# Nanobody substitutions against a Micrococcales cupin

The target is a cupin domain-containing protein from Micrococcales.

Target sequence: MSSEVQIDNPEVRATRWTLAQGEETGQHRHEYDYVVVPLAVARMQVHHADGTKTTSELATGESYYKPAGAEHNVRNEDAEVLDFVEVEIVRPRPQA

Starting nanobody, numbered sequentially along the chain: QVQLQESGGGLVQAGGSLRLSCAASGTDLSRDYVGWYRQAPGKERELVAGIQSGGGTEYADSVKSRFTISRDNAKNTVYLQMNSLKPEDTAVYYCAAEPQYYGGKLYWGQGTQVTVSS

Predicted starting complex, target first:
């Protein structure tokens, strides 16, 4: 697998993940709220911290938002390369 | 206030089908993450299926290919079609909605019982 940090500043962090068949991100916990942006049709196996496993299917560009605290390992079990960007919201705007 | 109401639960024989409904007020489910969770006695609540506002879906491996989550935006309702039911699917099923914005929180329904007899 590969990961490339595209943006890393006090406000946001964007990381592109590229996983070939059988590759995985490794177990990790999201400290910040984040957005996932699929760059290709994505089918990913997610191993959650509570022991459950889910399979997610996303079309290219079908972005979604997740709150901080998710802990999981993302694995690509398909022959097609899994390719997506995670954008973490490191410093959300203070509420007035 | 956000309110979620599940319906469609009941008693069914193994191999049968049920369709659960989650109707909402106080939130627009087409813009939320909506998940179906289940909890059997003595077990922790687990995610069964989820649908993102953009249409992406996820399924627990234990129900993959047997269950289908869908959304009817005109009725502000999310469904869980459950086919090929097994006794191990017996649980209280809950829907939950999470608005997709910073500070959004997960809202739960009251649950509907599904009992699968052998």
């Amino acid at each position: 697998m590969s990961s490339e940090v595209q943006i890393d500043n006090p406000e946001v962090r964007a990381t592109r993940w590229t996983l070939a068949q059988g590759e995985e991100t490794g177990q990790h916990r999201h400290e910040y709220d984040y957005v996932v942006v699929p760059l290709a049709v994505a089918r990913m196996q997610v191993h959650h911290a509570d022991g459950t496993k889910t399979t997610s299917e996303l079309a290219t560009g079908e972005s979604y938002y997740k709150p901080a605290g998710a802990e999981h390992n993302v694995r690509n079990e398909d022959a097609e390369v899994l390719d997506f960007v995670e954008v973490e919201i490191v410093r959300p705007r203070p509420q007035a | 206030q956000v309110q979620l109401q599940e319906s469609g639960g009941g008693l069914v024989q193994a191999g049968g089908s049920l369709r659960l409904s989650c109707a909402a007020s106080g939130t627009d489910l087409s813009r939320d993450y909506v998940g179906w969770y289940r909890q059997a006695p003595g077990k922790e609540r687990e995610l069964v299926a989820g649908i993102q506002s953009g249409g992406g879906t996820e399924y627990a491996d234990s129900v993959k290919s047997r269950f289908t989550i869908s959304r009817d935006n005109a009725k502000n309702t999310v469904y869980l079609q459950m086919n090929s039911l097994k006794p191990e699917d017996t649980a209280v099923y809950y829907c939950a909605a999470e608005p997709q914005y910073y500070g959004g929180k997960l809202y739960w329904g009251q649950g509907t019982q599904v009992t699968v007899s052998s």

All structures and binding effects described here are computed predictions, not measurements.

## CDR3 and the neighbouring CDR2 contacts

The first step, E58Y/E98I/Y101H/Y102S, is predicted to diminish binding. In the starting nanobody, Glu58 of CDR2 rests against target Ser56. In CDR3, Glu98 lies on target Pro67, Tyr101 grazes target Tyr65, and Tyr102 covers target Asp33 and Pro92. The variant has no reliable pose, so the loss cannot be traced to any one substitution.

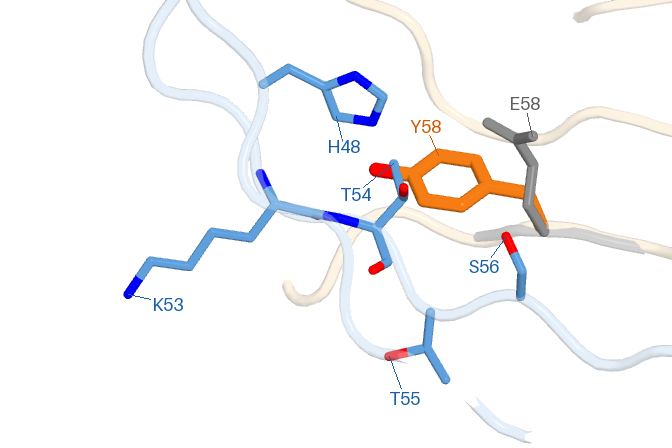
E58Y overlaid on the parent pose, with the old side chain in gray, the new one in orange, and target residues including Thr54, Thr55 and Ser56 in blue. In every panel, a dashed line is a polar contact in that particular model; some don't hold up in repeat predictions, and the text doesn't count them.

With Y102K alone, predicted affinity also falls. The binding mode becomes uncertain, but a flexible, charged lysine probably cannot replace a flat ring lying on target Pro92, even with the acidic target Asp33 nearby.

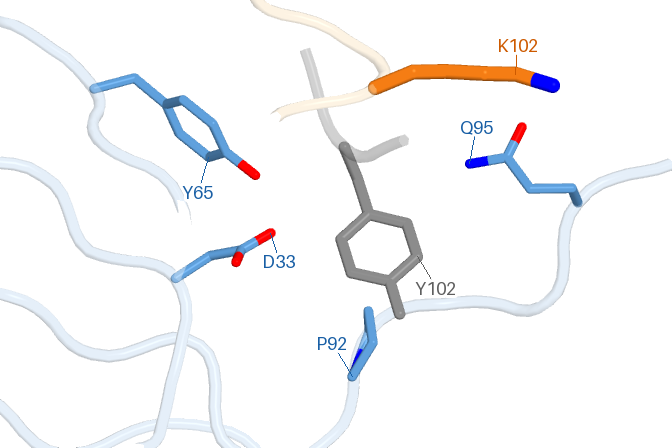
Y102K beside target Asp33, Tyr65 and Pro92.

Predicted affinity decreases for Q52I/G55H/E58Q/Y102L. This step replaces CDR2's Gln52, which leans on target Tyr64, and Gly55, at the fringe of target Glu62. It also neutralizes binder position 58 and again removes the Tyr102 ring. That last change is a plausible contributor, though no dependable pose is available to check it.

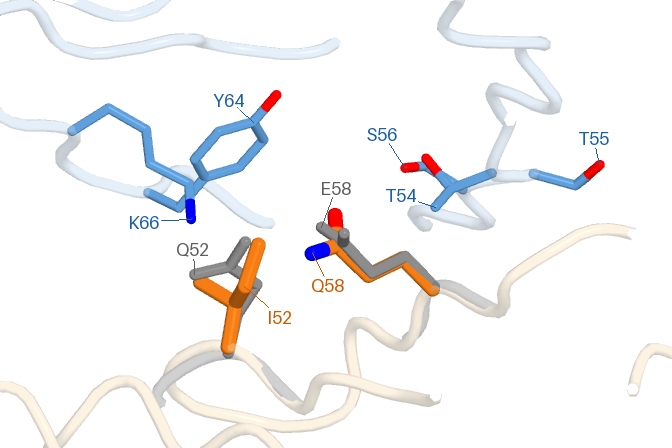
E58Q and Q52I overlaid on the parent pose near target Ser56, Tyr64 and Lys66.

## CDR2 along the target strand

G55Y/T57S is predicted to diminish binding. Binder Thr57 pairs its backbone with the target strand at Glu57. Serine can form the same bond but favors strand geometry less, while tyrosine adds bulk near target Glu62. Either could matter, and the model does not settle on a placement.

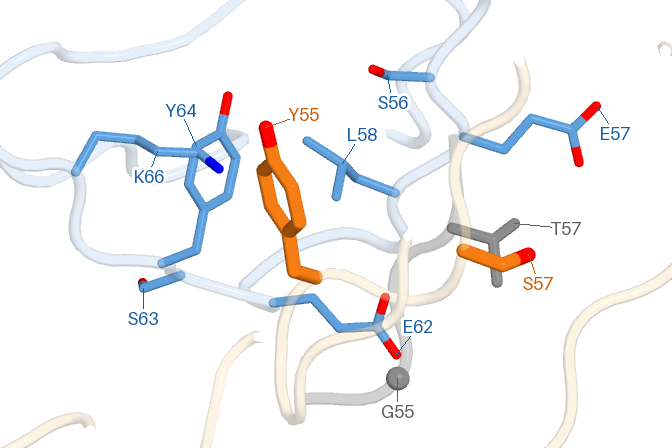
G55Y and T57S overlaid on the parent pose near target Glu57, Glu62 and Tyr64.

For Y59K/Y101S, predicted affinity rises, and this variant becomes the parent sequence. Binder Lys59 keeps the tyrosine's backbone hydrogen bond to target Thr55, and Ser101 stays just as peripheral to target Tyr65. The new contacts lie elsewhere: framework Asp61 settles against target Thr54, and CDR3's Gln100 hydrogen-bonds to the backbone of target Tyr65. Shedding the rings may let neighbouring residues sit better, but neither substitution is tested alone.

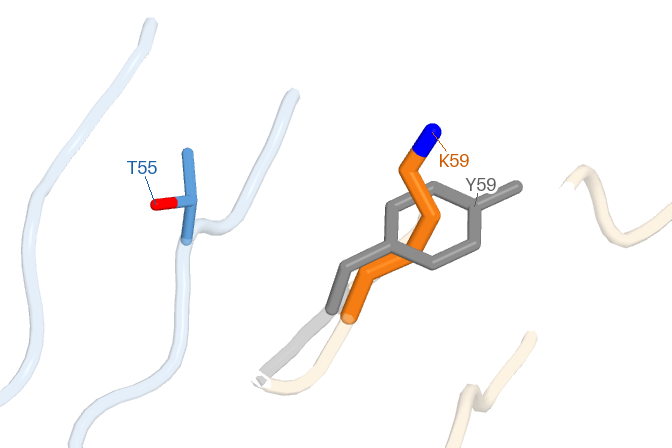
Y59K beside target Thr55.

G55N is predicted to diminish binding relative to this new parent. The asparagine makes fuller contact with target Glu62 than glycine does, but binder Gln100 loses both its packing and its hydrogen bond with target Tyr65. In this background, a local gain in CDR2 seems to come at the expense of CDR3.

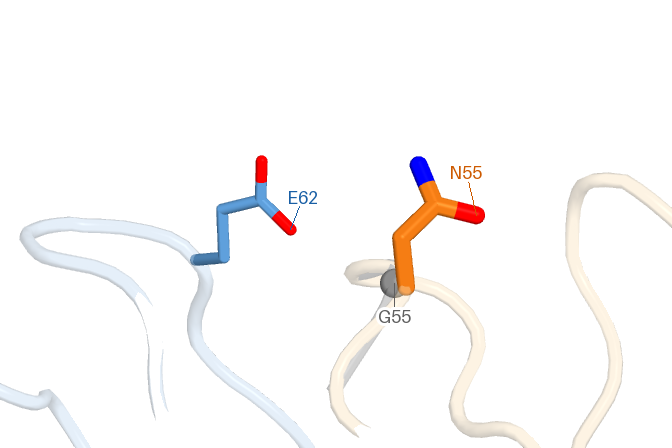
G55N beside target Glu62.

Predicted affinity increases with D28I/Q52H/G55N/E58D, and all of these are carried into the parent sequence. Binder His52 offers a ring to target Tyr64 in place of an amide. The shorter Asp58 hydrogen-bonds to target Ser56, giving up the glutamate's packing there and its salt bridge to target Lys66. Asn55 only brushes target Glu62, and CDR1 position 28 has no lasting target contact before or after. Since G55N alone is unfavorable, positions 52 and 58 are the likelier contributors, though the credit cannot be divided.

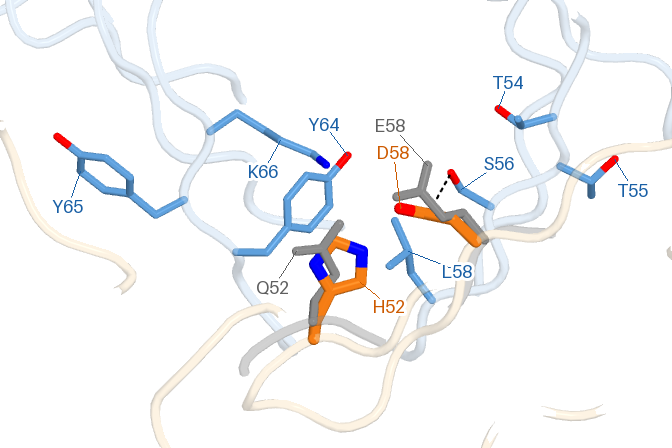
E58D and Q52H with target Ser56, Tyr64 and Lys66.

## The strand pairing and the CDR3 contacts at Tyr65

T57I/Y102V is predicted to diminish binding. Binder Ile57 preserves the backbone pairing with target Glu57, but Val102 has no stable contact with the target. The tyrosine's packing on target Asp33 and Pro92 disappears, along with its backbone hydrogen bond to target Tyr65, suggesting that valine is too short for this site.

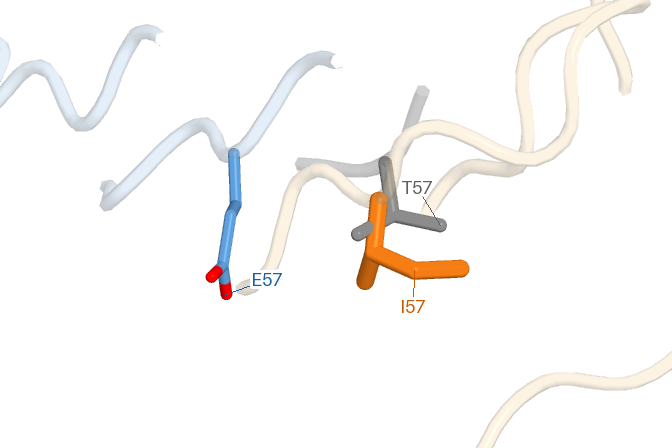
T57I beside target Glu57.

K59E leaves predicted affinity essentially unchanged, and the parent keeps Lys59. Both residues pair with target Thr55 through the backbone, which probably explains why reversing the charge matters so little.

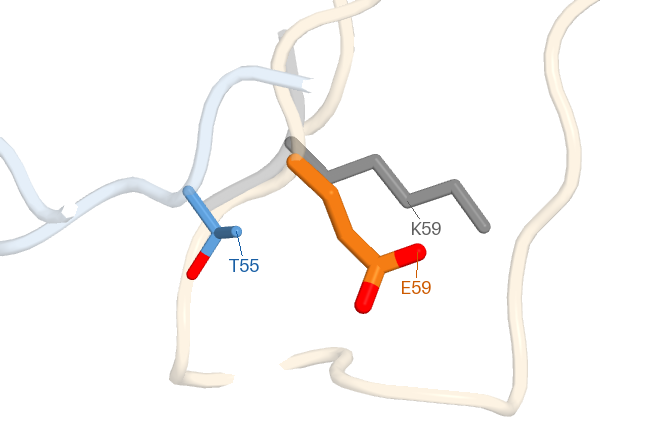
K59E beside target Thr55.

With D58H/Q100G, predicted affinity falls sharply. The step removes the binder aspartate that hydrogen-bonds to target Ser56 and the glutamine side chain that engages target Tyr65. Disturbing CDR2 and CDR3 together may explain the size of the loss, but no credible pose emerges.

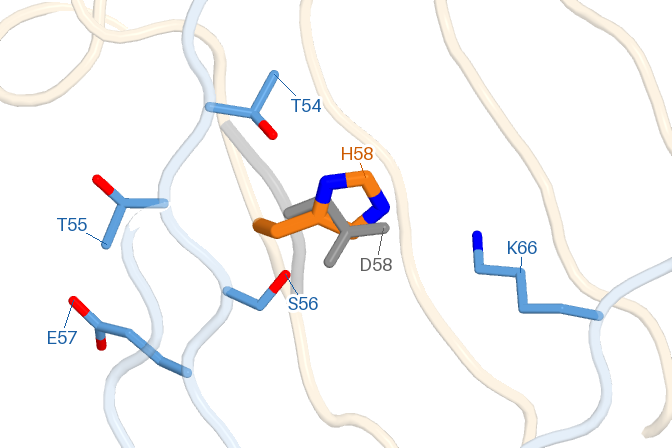
D58H overlaid on the parent pose near target Thr55, Ser56 and Lys66.

Predicted affinity decreases for T57S/Y102L. Binder Ser57 retains the strand pairing, and Asn55 even gains packing and a hydrogen bond with target Glu62. Leu102 still reaches target Asp33 and Pro92 but lacks the backbone hydrogen bond to target Tyr65. Hydrophobic bulk may therefore reproduce only part of the tyrosine's role, although T57S could also contribute.

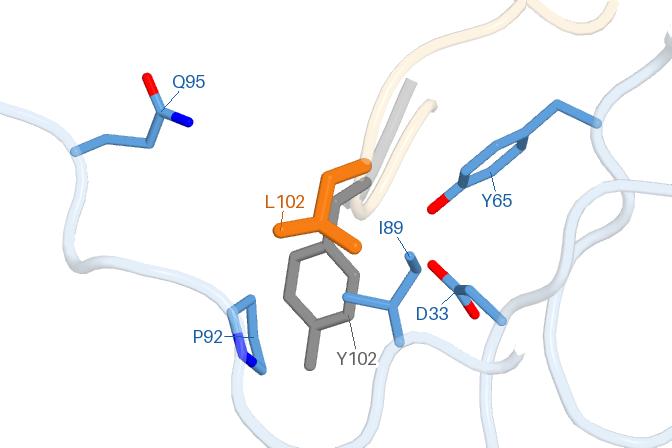
Y102L among target Asp33, Tyr65, Ile89 and Pro92.

## The CDR2 turn beside Glu62 and Tyr64

G54R/G56H is predicted to diminish binding strongly. Both binder glycines skim target Glu62, and Gly56 also lies close to target Glu57 and Leu58. The variant cannot be placed with confidence. Glycine allows tight turns and close approach, so large side chains may distort the loop or crowd the target.

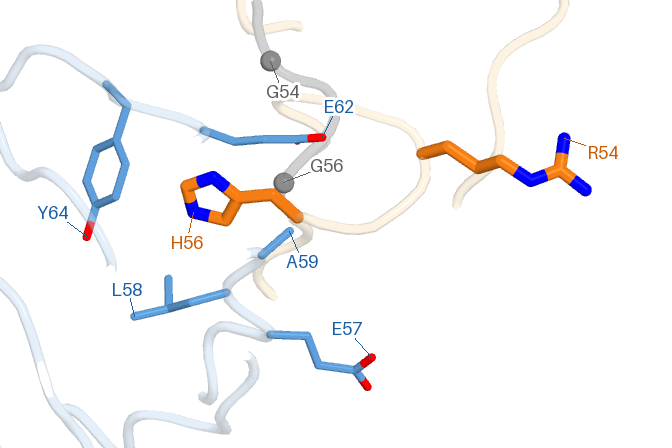
G56H and G54R near target Glu57, Leu58 and Glu62.

Predicted affinity falls with N55G/T57G. Binder position 55 remains marginal to target Glu62, and Gly57 still pairs with target Glu57, so the contacts do not explain the result. One possibility is that an unbroken run of glycines leaves CDR2 too flexible.

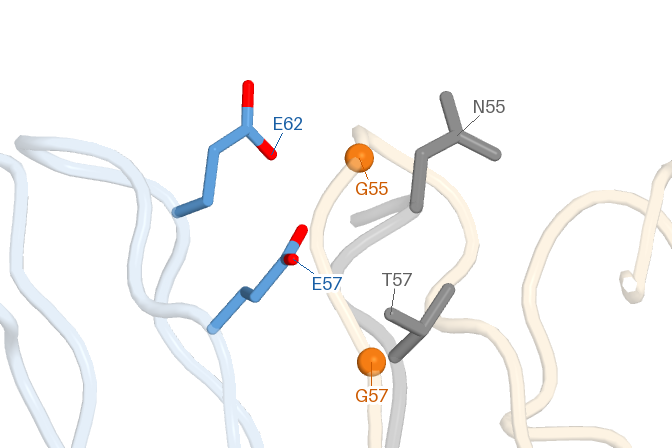
T57G and N55G beside target Glu57 and Glu62.

G54D/K59A/S101N/G103R brings a large decrease in predicted affinity. In the parent, Gly54 borders target Glu62, Lys59 pairs with target Thr55, and Ser101 and Gly103 sit at the edge of target Asp33. An aspartate could repel Glu62 and an arginine could crowd CDR3, but without a trustworthy pose these remain guesses.

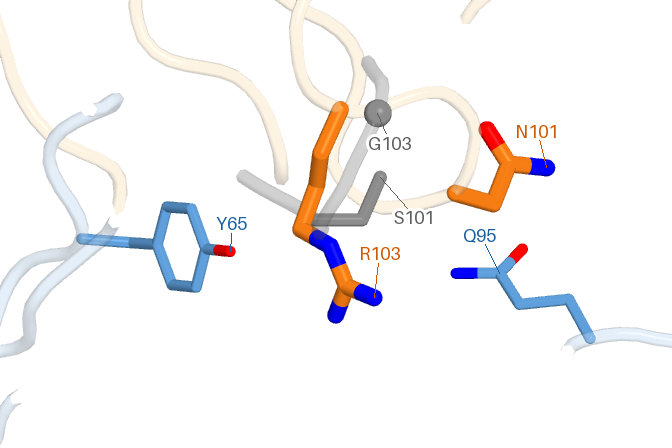
G103R and S101N overlaid on the parent pose near target Tyr65 and Gln95.

H52F is predicted to boost binding and joins the parent sequence. Binder His52 contacts target Tyr64, whereas Phe52 spans both Tyr64 and Leu58. This single substitution suggests that a larger, nonpolar ring suits the hydrophobic patch formed by those target side chains.

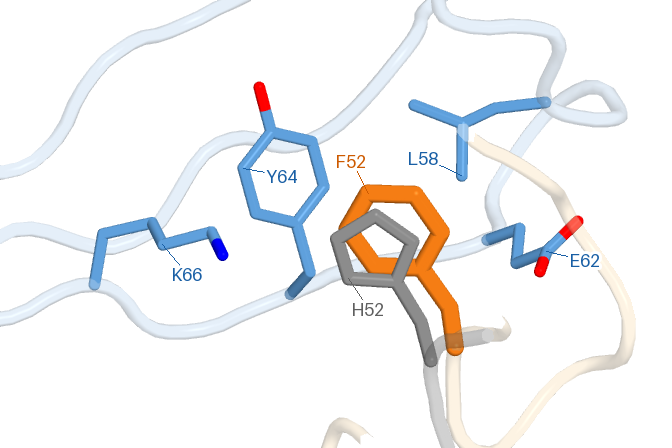
H52F among target Leu58, Glu62, Tyr64 and Lys66.

For Y33W/F52I/G56F/Y102M, predicted affinity falls steeply. The step enlarges CDR1's Tyr33, which is only just within reach of target Lys66, and removes the binder rings at 52 and 102. It also puts a bulky group on Gly56, whose backbone now hydrogen-bonds to target Glu62. The pose is unresolved, and several of these changes could be responsible.

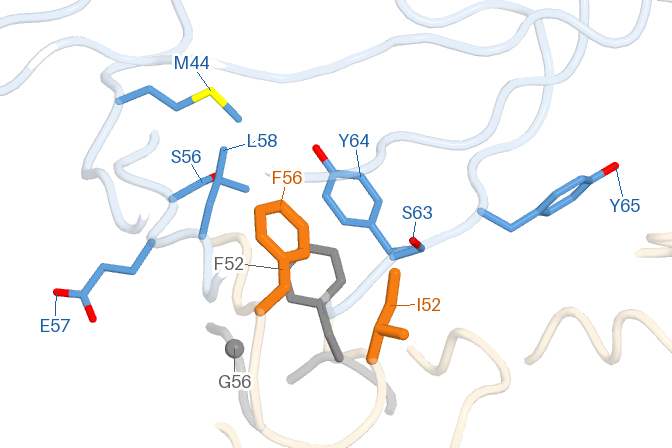
G56F and F52I near target Glu57, Leu58 and Tyr64.

G54F/D58E is predicted to diminish binding substantially. Binder Phe54 presses against target Glu62, Phe52 gains contact with target Lys66, and Glu58 trades the hydrogen bond to target Ser56 for packing there and a salt bridge to Lys66. However, binder Asn55 loses its backbone hydrogen bond to Glu62, and Gln100 lets go of target Tyr65. The added contacts apparently do not make up for those lost.

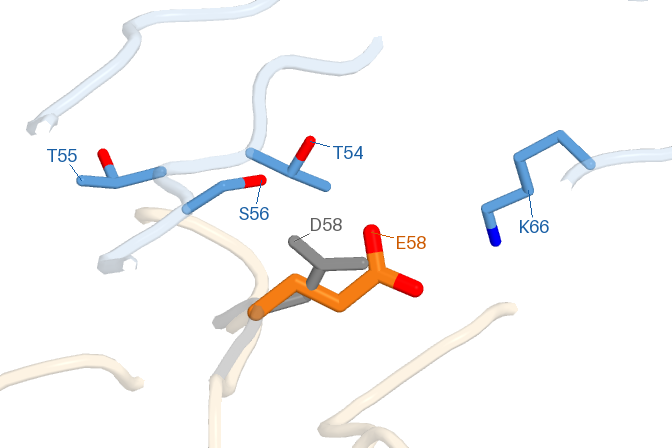
D58E with target Thr55, Ser56 and Lys66.

With G54P, predicted affinity decreases. The proline rests on target Glu62, binder Ser53 gains packing and a hydrogen bond there, and Phe52 reaches target Ser56. Meanwhile the hydrogen bonds from binder Gly56 to Glu62 and from Gln100 to target Tyr65 are lost, and binder Glu98 leaves target Pro67. Reshaping the turn appears to loosen CDR3 as well.

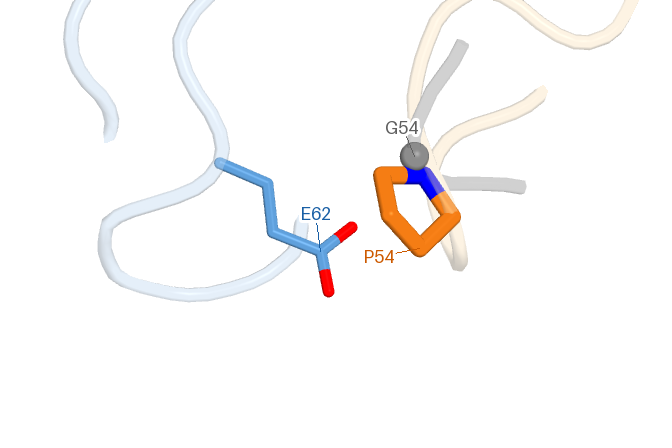
G54P beside target Glu62.

Predicted affinity falls markedly for G54Y/T57R/D58T/S101L. The step replaces the turn glycine near target Glu62, the threonine paired with target Glu57 and the aspartate bonded to target Ser56, and enlarges binder position 101 near target Tyr65. No convincing pose is found to separate the effects, though the result matches every other variant that replaces Gly54.

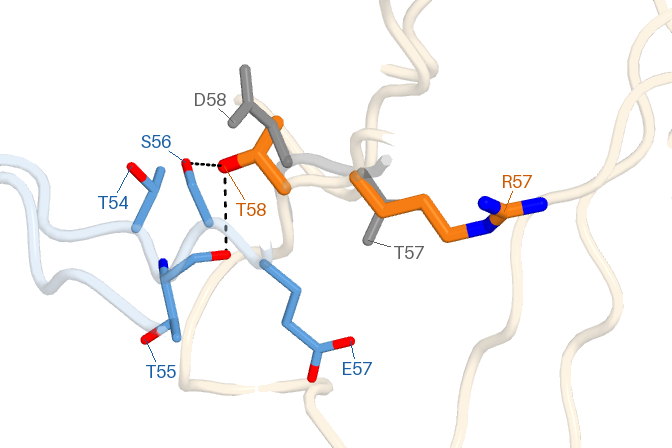
T57R and D58T near target Thr55, Ser56 and Glu57.

## The complete interface

The best design is the parent sequence established by H52F, which differs from the start by D28I/Q52F/G55N/E58D/Y59K/Y101S. Its predicted affinity is far higher than that of the starting nanobody, and the modelled interface is moderately confident.

Final sequence: QVQLQESGGGLVQAGGSLRLSCAASGTILSRDYVGWYRQAPGKERELVAGIFSGNGTDKADSVKSRFTISRDNAKNTVYLQMNSLKPEDTAVYYCAAEPQSYGGKLYWGQGTQVTVSS

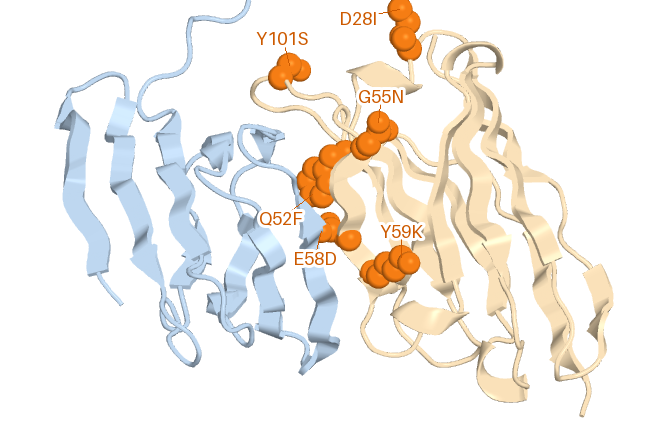
The final complex, with the target in pale blue, the binder in pale orange, and side chains that differ from the start as orange spheres.

The predictions favor a binder that runs alongside the target strand, with binder positions 57, 59 and 61 pairing through their backbones with target Glu57, Thr55 and Lys53. Position 59 accepts either charge. Threonine is retained at 57, although its replacements are only tested in combination. Aspartate at 58, bonded to target Ser56, appears preferable to glutamate, again without an isolated test.

The clearest side-chain preferences are aromatic: phenylalanine at binder position 52 against target Leu58 and Tyr64, and tyrosine at 102 over target Asp33 and Pro92. CDR3 also supplies Gln100 against target Tyr65 and Glu98, which lies on target Pro67 and forms a salt bridge with target Lys66. Binder Asn55 and Gly56 hold target Glu62 through backbone hydrogen bonds, and Gly103 does the same for target Asp33.

The predictions argue against replacing binder Gly54, adding bulk at Gly56, or exchanging Tyr102 for a non-aromatic residue. They also disfavor extra contact with target Glu62 when it costs Gln100 its hold on target Tyr65.